Substitutions in a minibinder against a winged helix-turn-helix regulator

The target was a winged helix-turn-helix transcriptional regulator from Candidatus Thiopontia autotrophica.

Target sequence: MTDKTEMLLNATEMERVSDVLKAMSHPTRLKILCYLGDQAKTVSDVLASVGTTQSNISQHIETLRKAGVIQSRRVHNKVYCSVDPVEVLPLLSQVKKVFCDNQNEDIDLGIVKMLVV

Starting binder sequence: SKEEEFLLKIFEDSMEDFIDGYLEEKADNDSDDDDDIEEAKRQFKAVAILNASLLKYRAGISDELKRELYKIAEEIYKKAFPDS

The two are predicted to dock like this:
């Protein structure tokens, strides 16, 4: 009986979960997460890969950072972004192979992937 | 339960937020590329999986609740992408 969560989250945990879901639920922010994967990239690298303007990418990165979906670290005069390694990266790693890399067959609304999880 | 209803609601709201963001970017672009639509379909499915997986990881939701989440996502998907 390891299910101590029993579907109960306190108010703080529920707010955190809601913030994370909302932060991940955007086309551009998903692209950022796919690009980052398990690596750290500069904001310039993210812009070059994903978006068209620095202001738009900066806003999306900040949204992800405020929700704790990504982390930032300054090294010298550059800022690096990476996916949260505890709560988000493990989930992202499982699904990245399926939707970021390949679309050979329709992912029937995720049914097959949920069987893997 | 009240906790399950809350989780269903935030999942539903988040998936609708994805659609809103997609529609806003589509309208701002004034371009409608078939590749963009197919990418959005893949992204929607990926976000649904990520969101459901986060709920499983944080809340320990049952398989029954996971199936309810995916039914909600399917309904939203079909309305947003009716020719899928």
């Amino acid at each position: 009986m390891t299910d101590k969560t029993e579907m109960l989250l306190n108010a703080t945990e529920m707010e955190r979960v809601s913030d994370v879901l909302k932060a991940m639920s955007h086309p551009t922010r998903l692209k950022i997460l796919c690009y980052l994967g398990d690596q750290a990239k500069t904001v310039s690298d993210v812009l070059a890969s994903v978006g068209t303007t620095q202001s738009n990418i900066s806003q999306h990165i900040e949204t992800l950072r405020k929700a704790g979906v990504i982390q930032s670290r300054r090294v010298h005069n550059k800022v690096y972004c990476s996916v949260d390694p505890v709560e988000v990266l493990p989930l992202l790693s499982q699904v990245k192979k399926v939707f970021c890399d390949n679309q050979n067959e329709d992912i029937d609304l995720g049914i097959v992937k949920m069987l893997v999880v | 339960s009240k906790e399950e209803e809350f989780l269903l609601k935030i999942f539903e709201d988040s998936m609708e937020d994805f659609i809103d963001g997609y529609l806003e970017e589509k309208a701002d672009n004034d371009s409608d590329d078939d590749d963009d639509i197919e990418e959005a379909k893949r992204q929607f499915k990926a976000v649904a999986i990520l969101n459901a997986s986060l709920l499983k990881y944080r809340a320990g939701i049952s398989d029954e609740l996971k199936r309810e989440l995916y039914k909600i996502a399917e309904e939203i998907y079909k309305k947003a992408f009716p020719d899928s």

All structures and outcomes here were predicted by computer, and none was measured.

The first mutant of the binder combined Phe18Val in helix 1 with Arg42Phe in helix 2. Phe18 had rested against the target's Ser25, His26 and Pro27, with a backbone hydrogen bond to Ser25, while Arg42 had touched target Gln103. Predicted affinity decreased sharply. No reliable complex emerged, so neither substitution could be singled out, and the starting design remained the template.

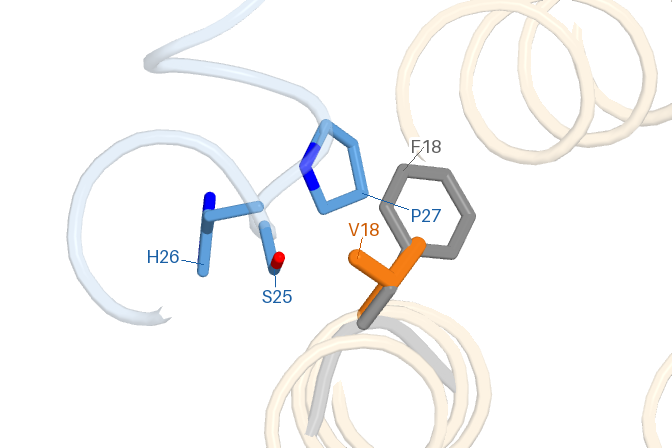
Phe18Val laid onto the earlier pose by target Ser25, His26 and Pro27, with the old side chain gray, the new one orange and target residues blue. Dashes in these pictures mark polar contacts in a single prediction; some don't hold up in repeat predictions, and the text doesn't count them.

Leu54Trp, in helix 2, replaced a leucine that lay against the target's Val20, Leu21 and Leu91. This mutant was predicted to bind better and became the template. Tryptophan kept those partners, reached target Arg16, Val17 and Glu87, and hydrogen-bonded to the Val17 backbone. Its broad ring probably covered this largely greasy patch more fully, outweighing packing lost at binder Glu3, Arg58 and Ala59.

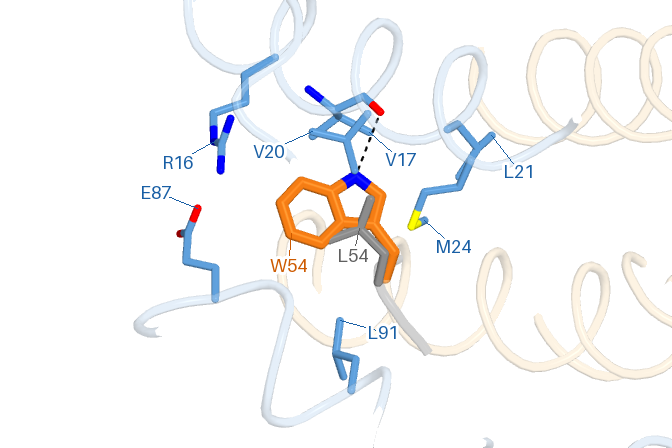
Leu54Trp among target Val17, Val20, Leu21, Glu87 and Leu91.

Next, Phe18Tyr was paired with Leu50Phe. Phe18 had covered target Ser25 through Pro27, and Leu50, in helix 2, had nestled among target Met24, Leu91, Leu92 and Val95. The modelled interaction got much weaker. The binder's placement became uncertain, leaving it unclear whether the added hydroxyl, the added ring or both were responsible.

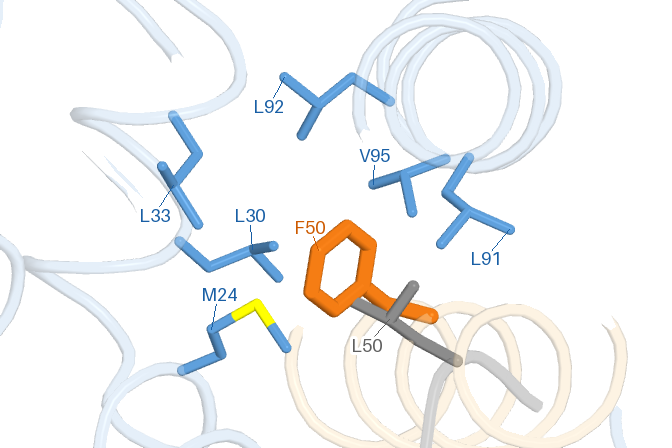
Leu50Phe near target Met24, Leu91, Leu92 and Val95.

Asp17Leu and Phe18Leu altered neighbors in helix 1, where the aspartate had only grazed target Ser25 and the phenylalanine had met Ser25, His26 and Pro27. The pair was predicted to diminish binding greatly. Again there was no trustworthy pose. Changing Phe18 was a common thread so far, though it had not been tested alone.

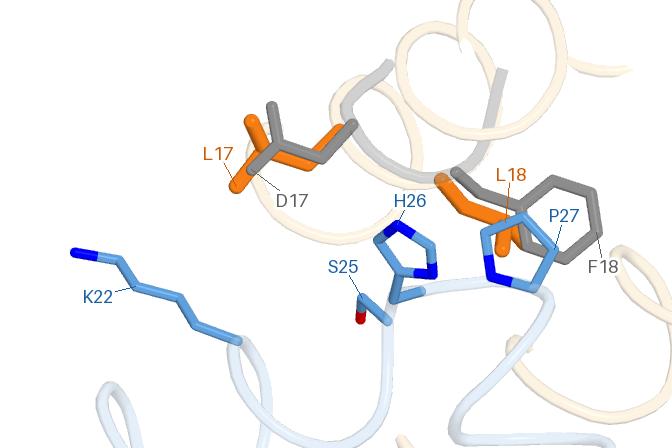
Asp17Leu and Phe18Leu beside target Lys22, Ser25, His26 and Pro27.

Ala46Ser came together with Leu50Phe, both in helix 2. Ala46 had touched the target's Phe99, and Leu50 its Met24, Leu91, Leu92 and Val95. By the score, this mutant was far inferior to the template. It had no dependable docking position. A hydroxyl may have been unwelcome against a nonpolar ring, but the two effects could not be separated.

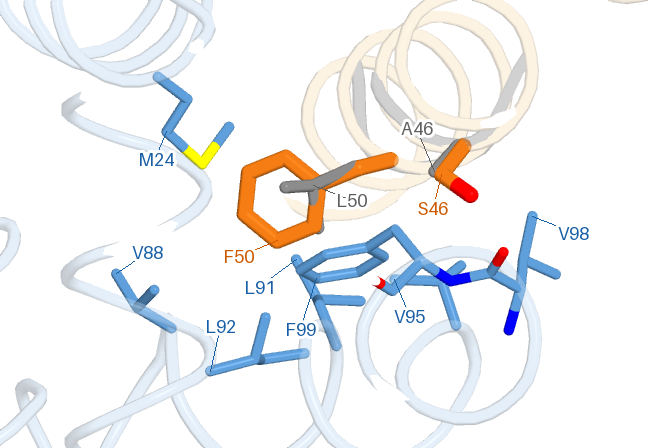
Ala46Ser and Leu50Phe laid onto the earlier pose, near target Met24, Leu91, Val95 and Phe99.

Asp28Asn changed a helix 1 residue with no lasting target contact, and Ser53Ala a helix 2 residue that brushed target Leu91. Predicted affinity stayed about level, and the template was kept. Asn28 remained unengaged and Ala53 just as marginal, which probably explained the indifference, although binder Tyr70 picked up target Met114.

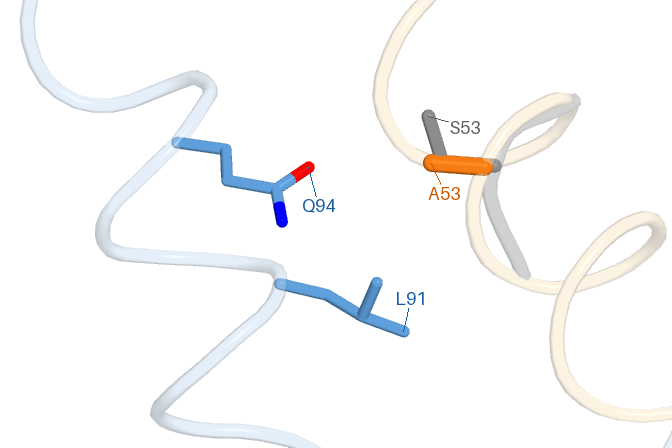
Ser53Ala near target Leu91 and Gln94.

Arg42Val and Ala46Met lay a turn apart in helix 2. In the template, Arg42 had leaned on target Ile107 and Ala46 on target Phe99. The modelled interaction got stronger, and both substitutions were carried forward. Val42 now met Phe99, while Met46 extended across target Leu30, Val95, Lys96 and Phe99. Binder Lys45 also gained a hydrogen bond to the target's Ile107 backbone, and binder Tyr70 touched target Lys113. Fuller nonpolar packing around Phe99 was the likely benefit, though neither substitution could claim it alone.

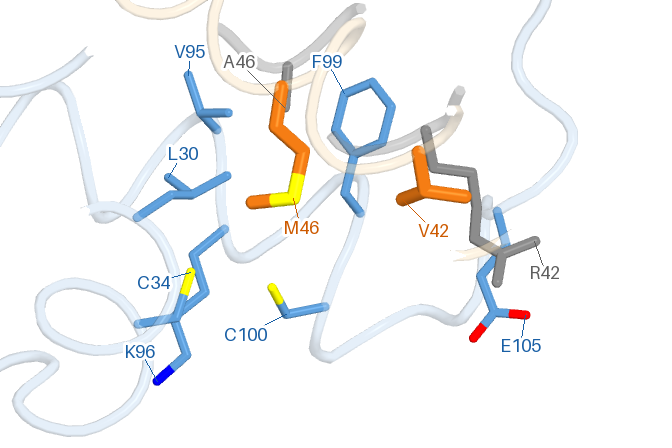
Arg42Val and Ala46Met by target Leu30, Val95, Lys96 and Phe99.

Ser14Ala removed a hydroxyl from a helix 1 residue that adjoined target Leu21. The mutant was predicted to bind about as well as the template and was not adopted. Alanine still touched Leu21, suggesting that the hydroxyl was dispensable, although binder Met46 and Val47 slipped off target Leu30 and binder Ile49 off target Val112.

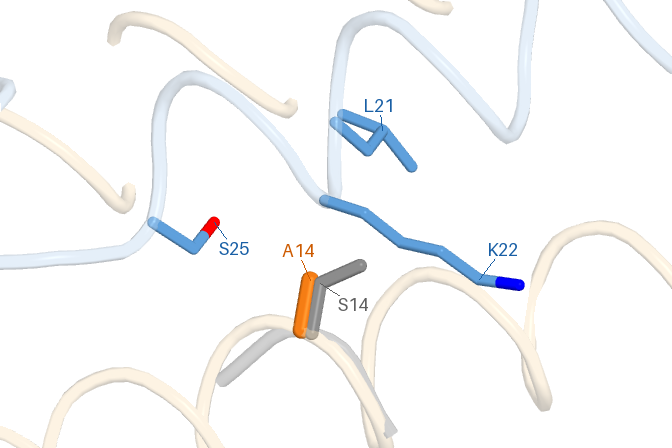
Ser14Ala beside target Leu21, Lys22 and Ser25.

Asn29Asp in helix 1 was joined by Ile61Arg in a loop. The original residues had merely skimmed target Thr53 and Met7, respectively. A large decrease in predicted affinity followed. Neither new side chain held a steady contact, and the binder lost the Lys45 hydrogen bond to target Ile107 and the Tyr70 contact with target Lys113. These modest changes did not readily explain so steep a fall.

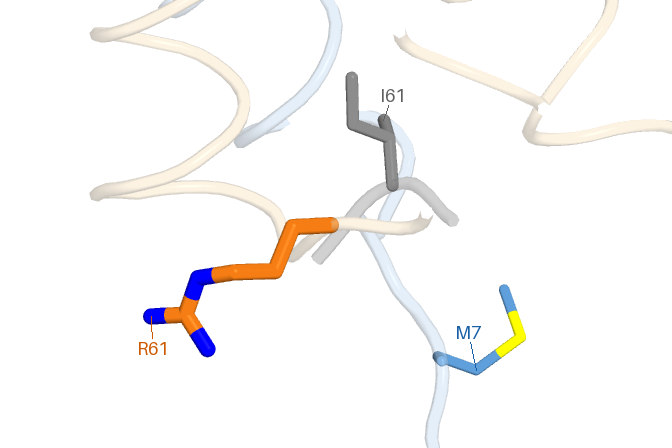
Ile61Arg near target Met7.

Lys45Arg exchanged one positive residue for another in helix 2. The lysine had lain along target Phe99, Ile107 and Leu109 and bonded to the Ile107 backbone. The score hardly moved, so lysine stayed. Arginine touched target Met114 instead, and binder Ile49 and Tyr70 lost their contacts with target Val112 and Lys113. This region seemed to accept alternative arrangements.

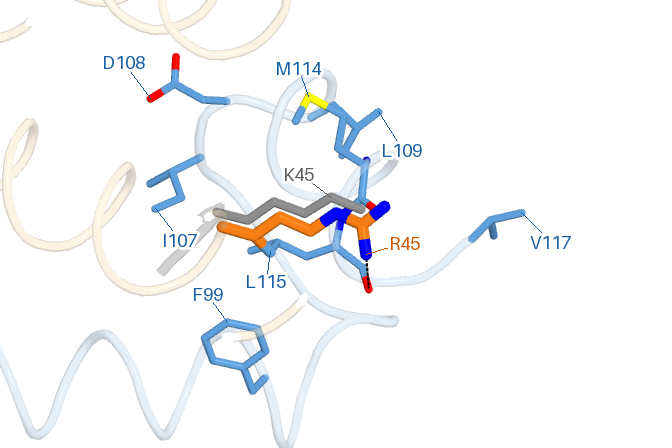
Lys45Arg with target Phe99, Ile107, Leu109 and Met114.

Leu50Ala shortened the binder side chain surrounded by target Met24, Leu91, Leu92 and Val95. This mutant was predicted to bind far worse. No convincing pose was found, probably because a methyl group left the hydrophobic pocket unfilled.

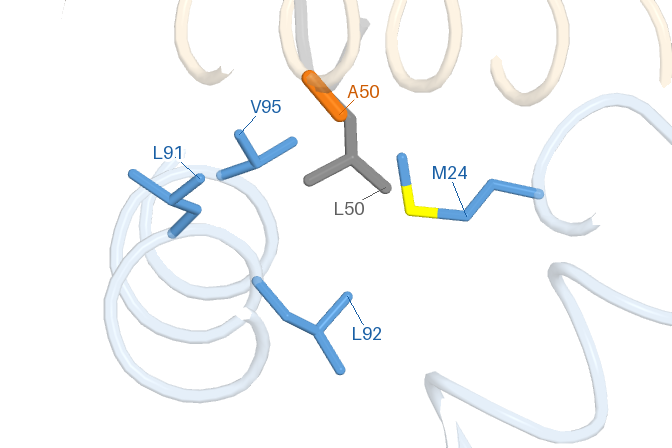
Leu50Ala laid onto the earlier pose among target Met24, Leu91, Leu92 and Val95.

Ser53Lys put a long, charged side chain where serine had scarcely reached target Leu91. The modelled interaction was essentially unchanged, and the template stood. Lysine hydrogen-bonded to target Gln94 and lay against Val95, while binder Val47 traded target Leu30 for Met24. A hydrogen bond at the rim often adds little because water competes for it, which may have applied here.

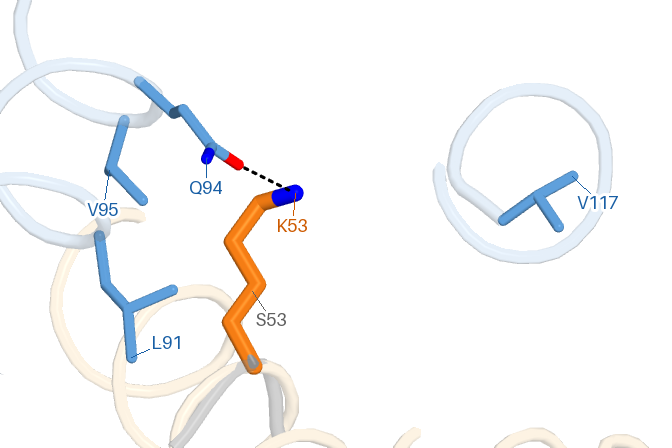
Ser53Lys near target Leu91, Gln94 and Val95.

Phe18Leu was then made alone, replacing the ring that covered target Ser25, His26 and Pro27. It was predicted to diminish binding substantially. Leucine touched the same residues, but binder Glu25 lost target His26 and its hydrogen bond to Thr28, and binder Gln43 lost target Pro27. The flat ring may have seated this loop in a way that supported neighboring contacts.

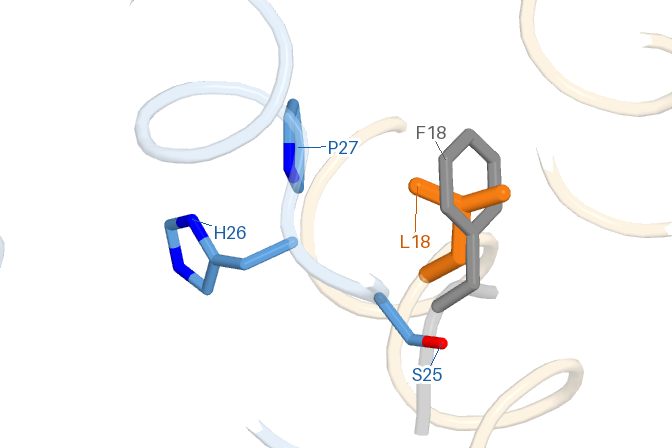
Phe18Leu against target Ser25, His26 and Pro27.

Phe44Trp enlarged a helix 2 residue that had only glanced off target Leu109. The result was greatly inferior by the score. Tryptophan found no steady partner and the binder shifted, separating its Glu25, Lys45 and Val47 from target His26, Leu109 and Leu30, respectively. The extra bulk may have disturbed the binder's own packing.

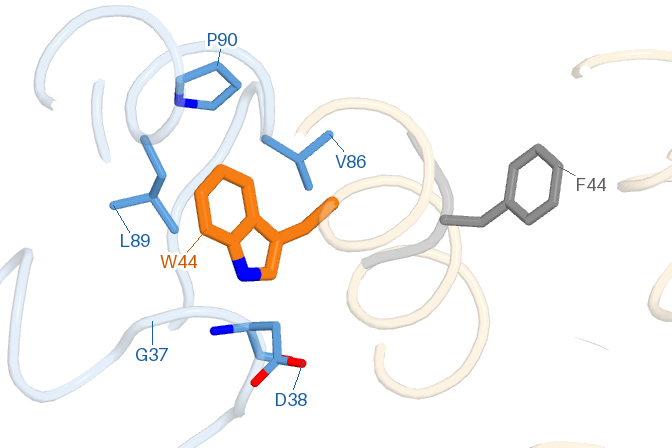
Phe44Trp with the old binder laid onto the new pose, showing target Gly37, Asp38, Val86, Leu89 and Pro90.

Lys66Leu, in helix 3, replaced a residue with no persistent target contact. Predicted affinity was much the same, and the substitution was dropped. Leucine made no steady contact either, so the position probably lay outside the interface.

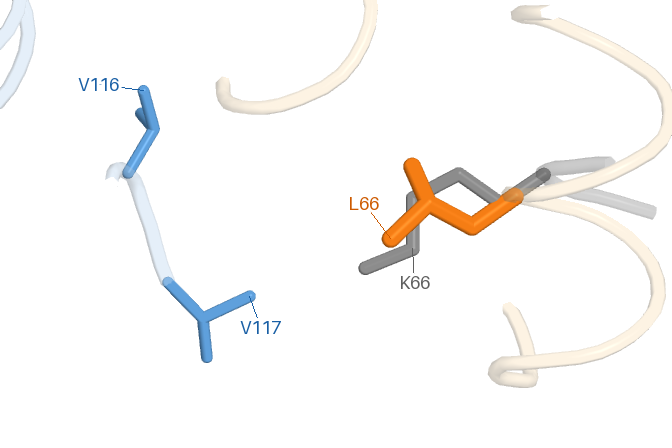
Lys66Leu with target Val116 and Val117.

Phe18Val was combined with Glu25Gly in helix 1. Phe18 had spanned target Ser25 to Pro27, while Glu25 had touched target His26 and hydrogen-bonded to Thr28. The modelled interaction became far weaker. No credible pose remained. Both substitutions trimmed side chains that held the same stretch of target, and glycine may also have loosened the helix, but their shares were unknown.

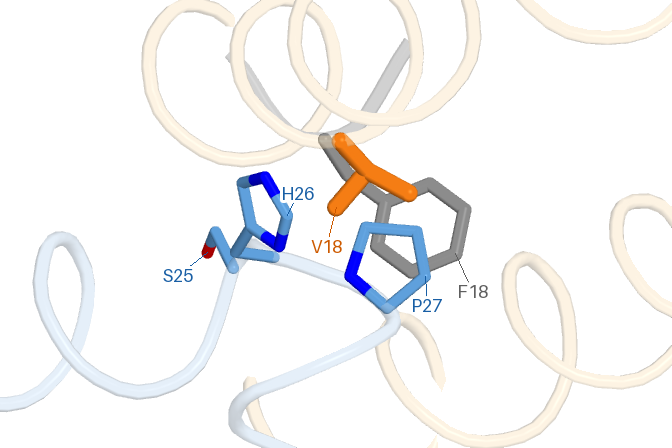
Phe18Val by target Ser25, His26 and Pro27.

Glu39Ile and Ala59Val both fell in helix 2. Glu39 had formed a salt bridge with target Lys31, and Ala59 had lightly touched target Glu6, Met7 and Leu9. The mutant scored on a par with the template and did not replace it. Ile39 was unengaged, Val59 settled against Leu9, and binder Arg58 gained a salt bridge to target Glu13. Gains and losses may have cancelled, or each may have been minor.

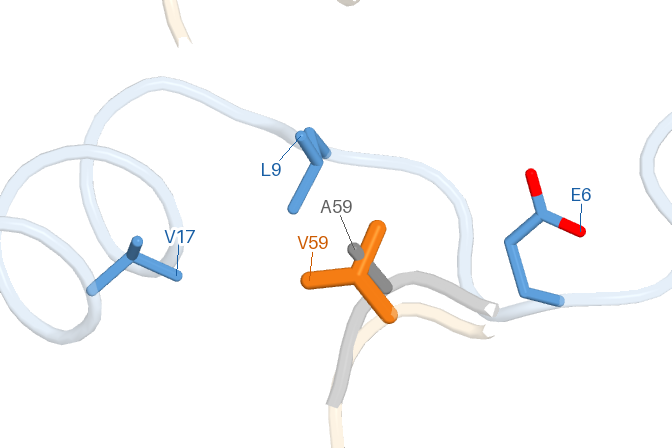
Ala59Val near target Glu6, Leu9 and Val17.

Glu3Tyr in helix 1 accompanied Leu50Phe. Glu3 had touched target Met14, and Leu50 had occupied the pocket of target Met24, Leu91, Leu92 and Val95. Predicted binding held roughly steady, leaving the template in place. Tyr3 met target Leu8, Phe50 added target Val20 and Val88 to leucine's partners, and binder Ser14 gained a backbone hydrogen bond to target Ser25. The pocket could therefore accommodate phenylalanine, so the earlier Leu50Phe losses may have reflected the accompanying substitutions or the earlier template.

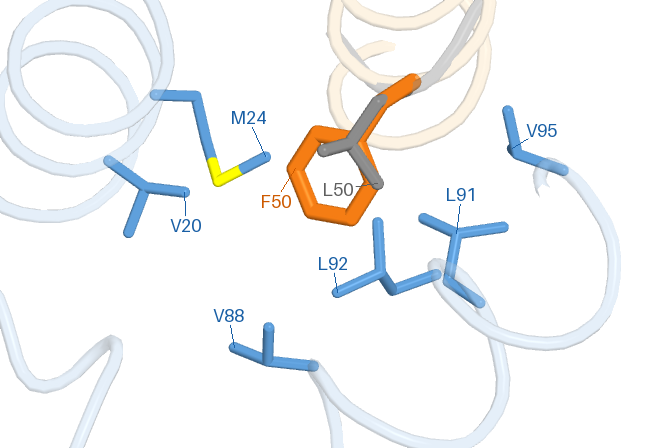
Leu50Phe among target Val20, Met24, Val88, Leu91, Leu92 and Val95.

The best design overall carried Arg42Val, Ala46Met and Leu54Trp. It was predicted to bind better than the starting design, with a confidently modelled interface.

Final binder sequence: SKEEEFLLKIFEDSMEDFIDGYLEEKADNDSDDDDDIEEAKVQFKMVAILNASWLKYRAGISDELKRELYKIAEEIYKKAFPDS

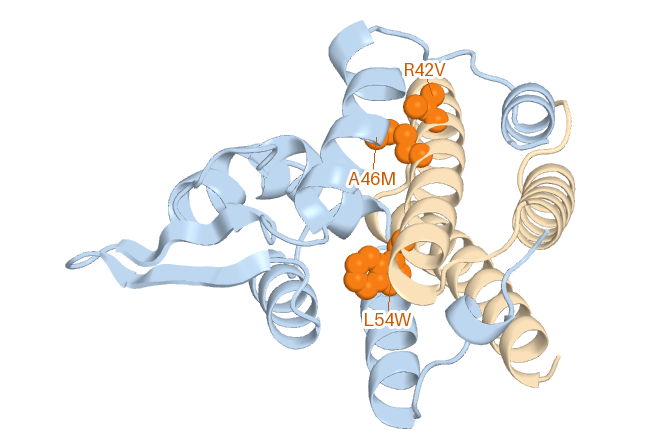
The final complex, with the target pale blue, the binder pale orange and side chains differing from the start as orange spheres.

For this target, the predictions favored a well-filled hydrophobic face on binder helix 2. That meant tryptophan at 54 against target Val17, Val20, Leu21 and Leu91, and leucine at 50 in the Met24, Leu91, Leu92 and Val95 pocket, where phenylalanine was tolerated in one setting. Valine at 42 and methionine at 46 were favored as a pair around target Phe99. On helix 1, the predictions favored keeping Phe18 against target Ser25, His26 and Pro27, since every mutant that altered it scored far worse. Nearby, binder Glu25 and Asn51 supplied hydrogen bonds to target Thr28 and Ser25, though neither was tested alone.

The substitutions tried at binder positions 3, 14, 28, 39, 45, 53, 59 and 66 made little net difference. The predictions argued against replacing Phe18, shrinking Leu50 to alanine, enlarging Phe44 to tryptophan, or combining Asn29Asp with Ile61Arg.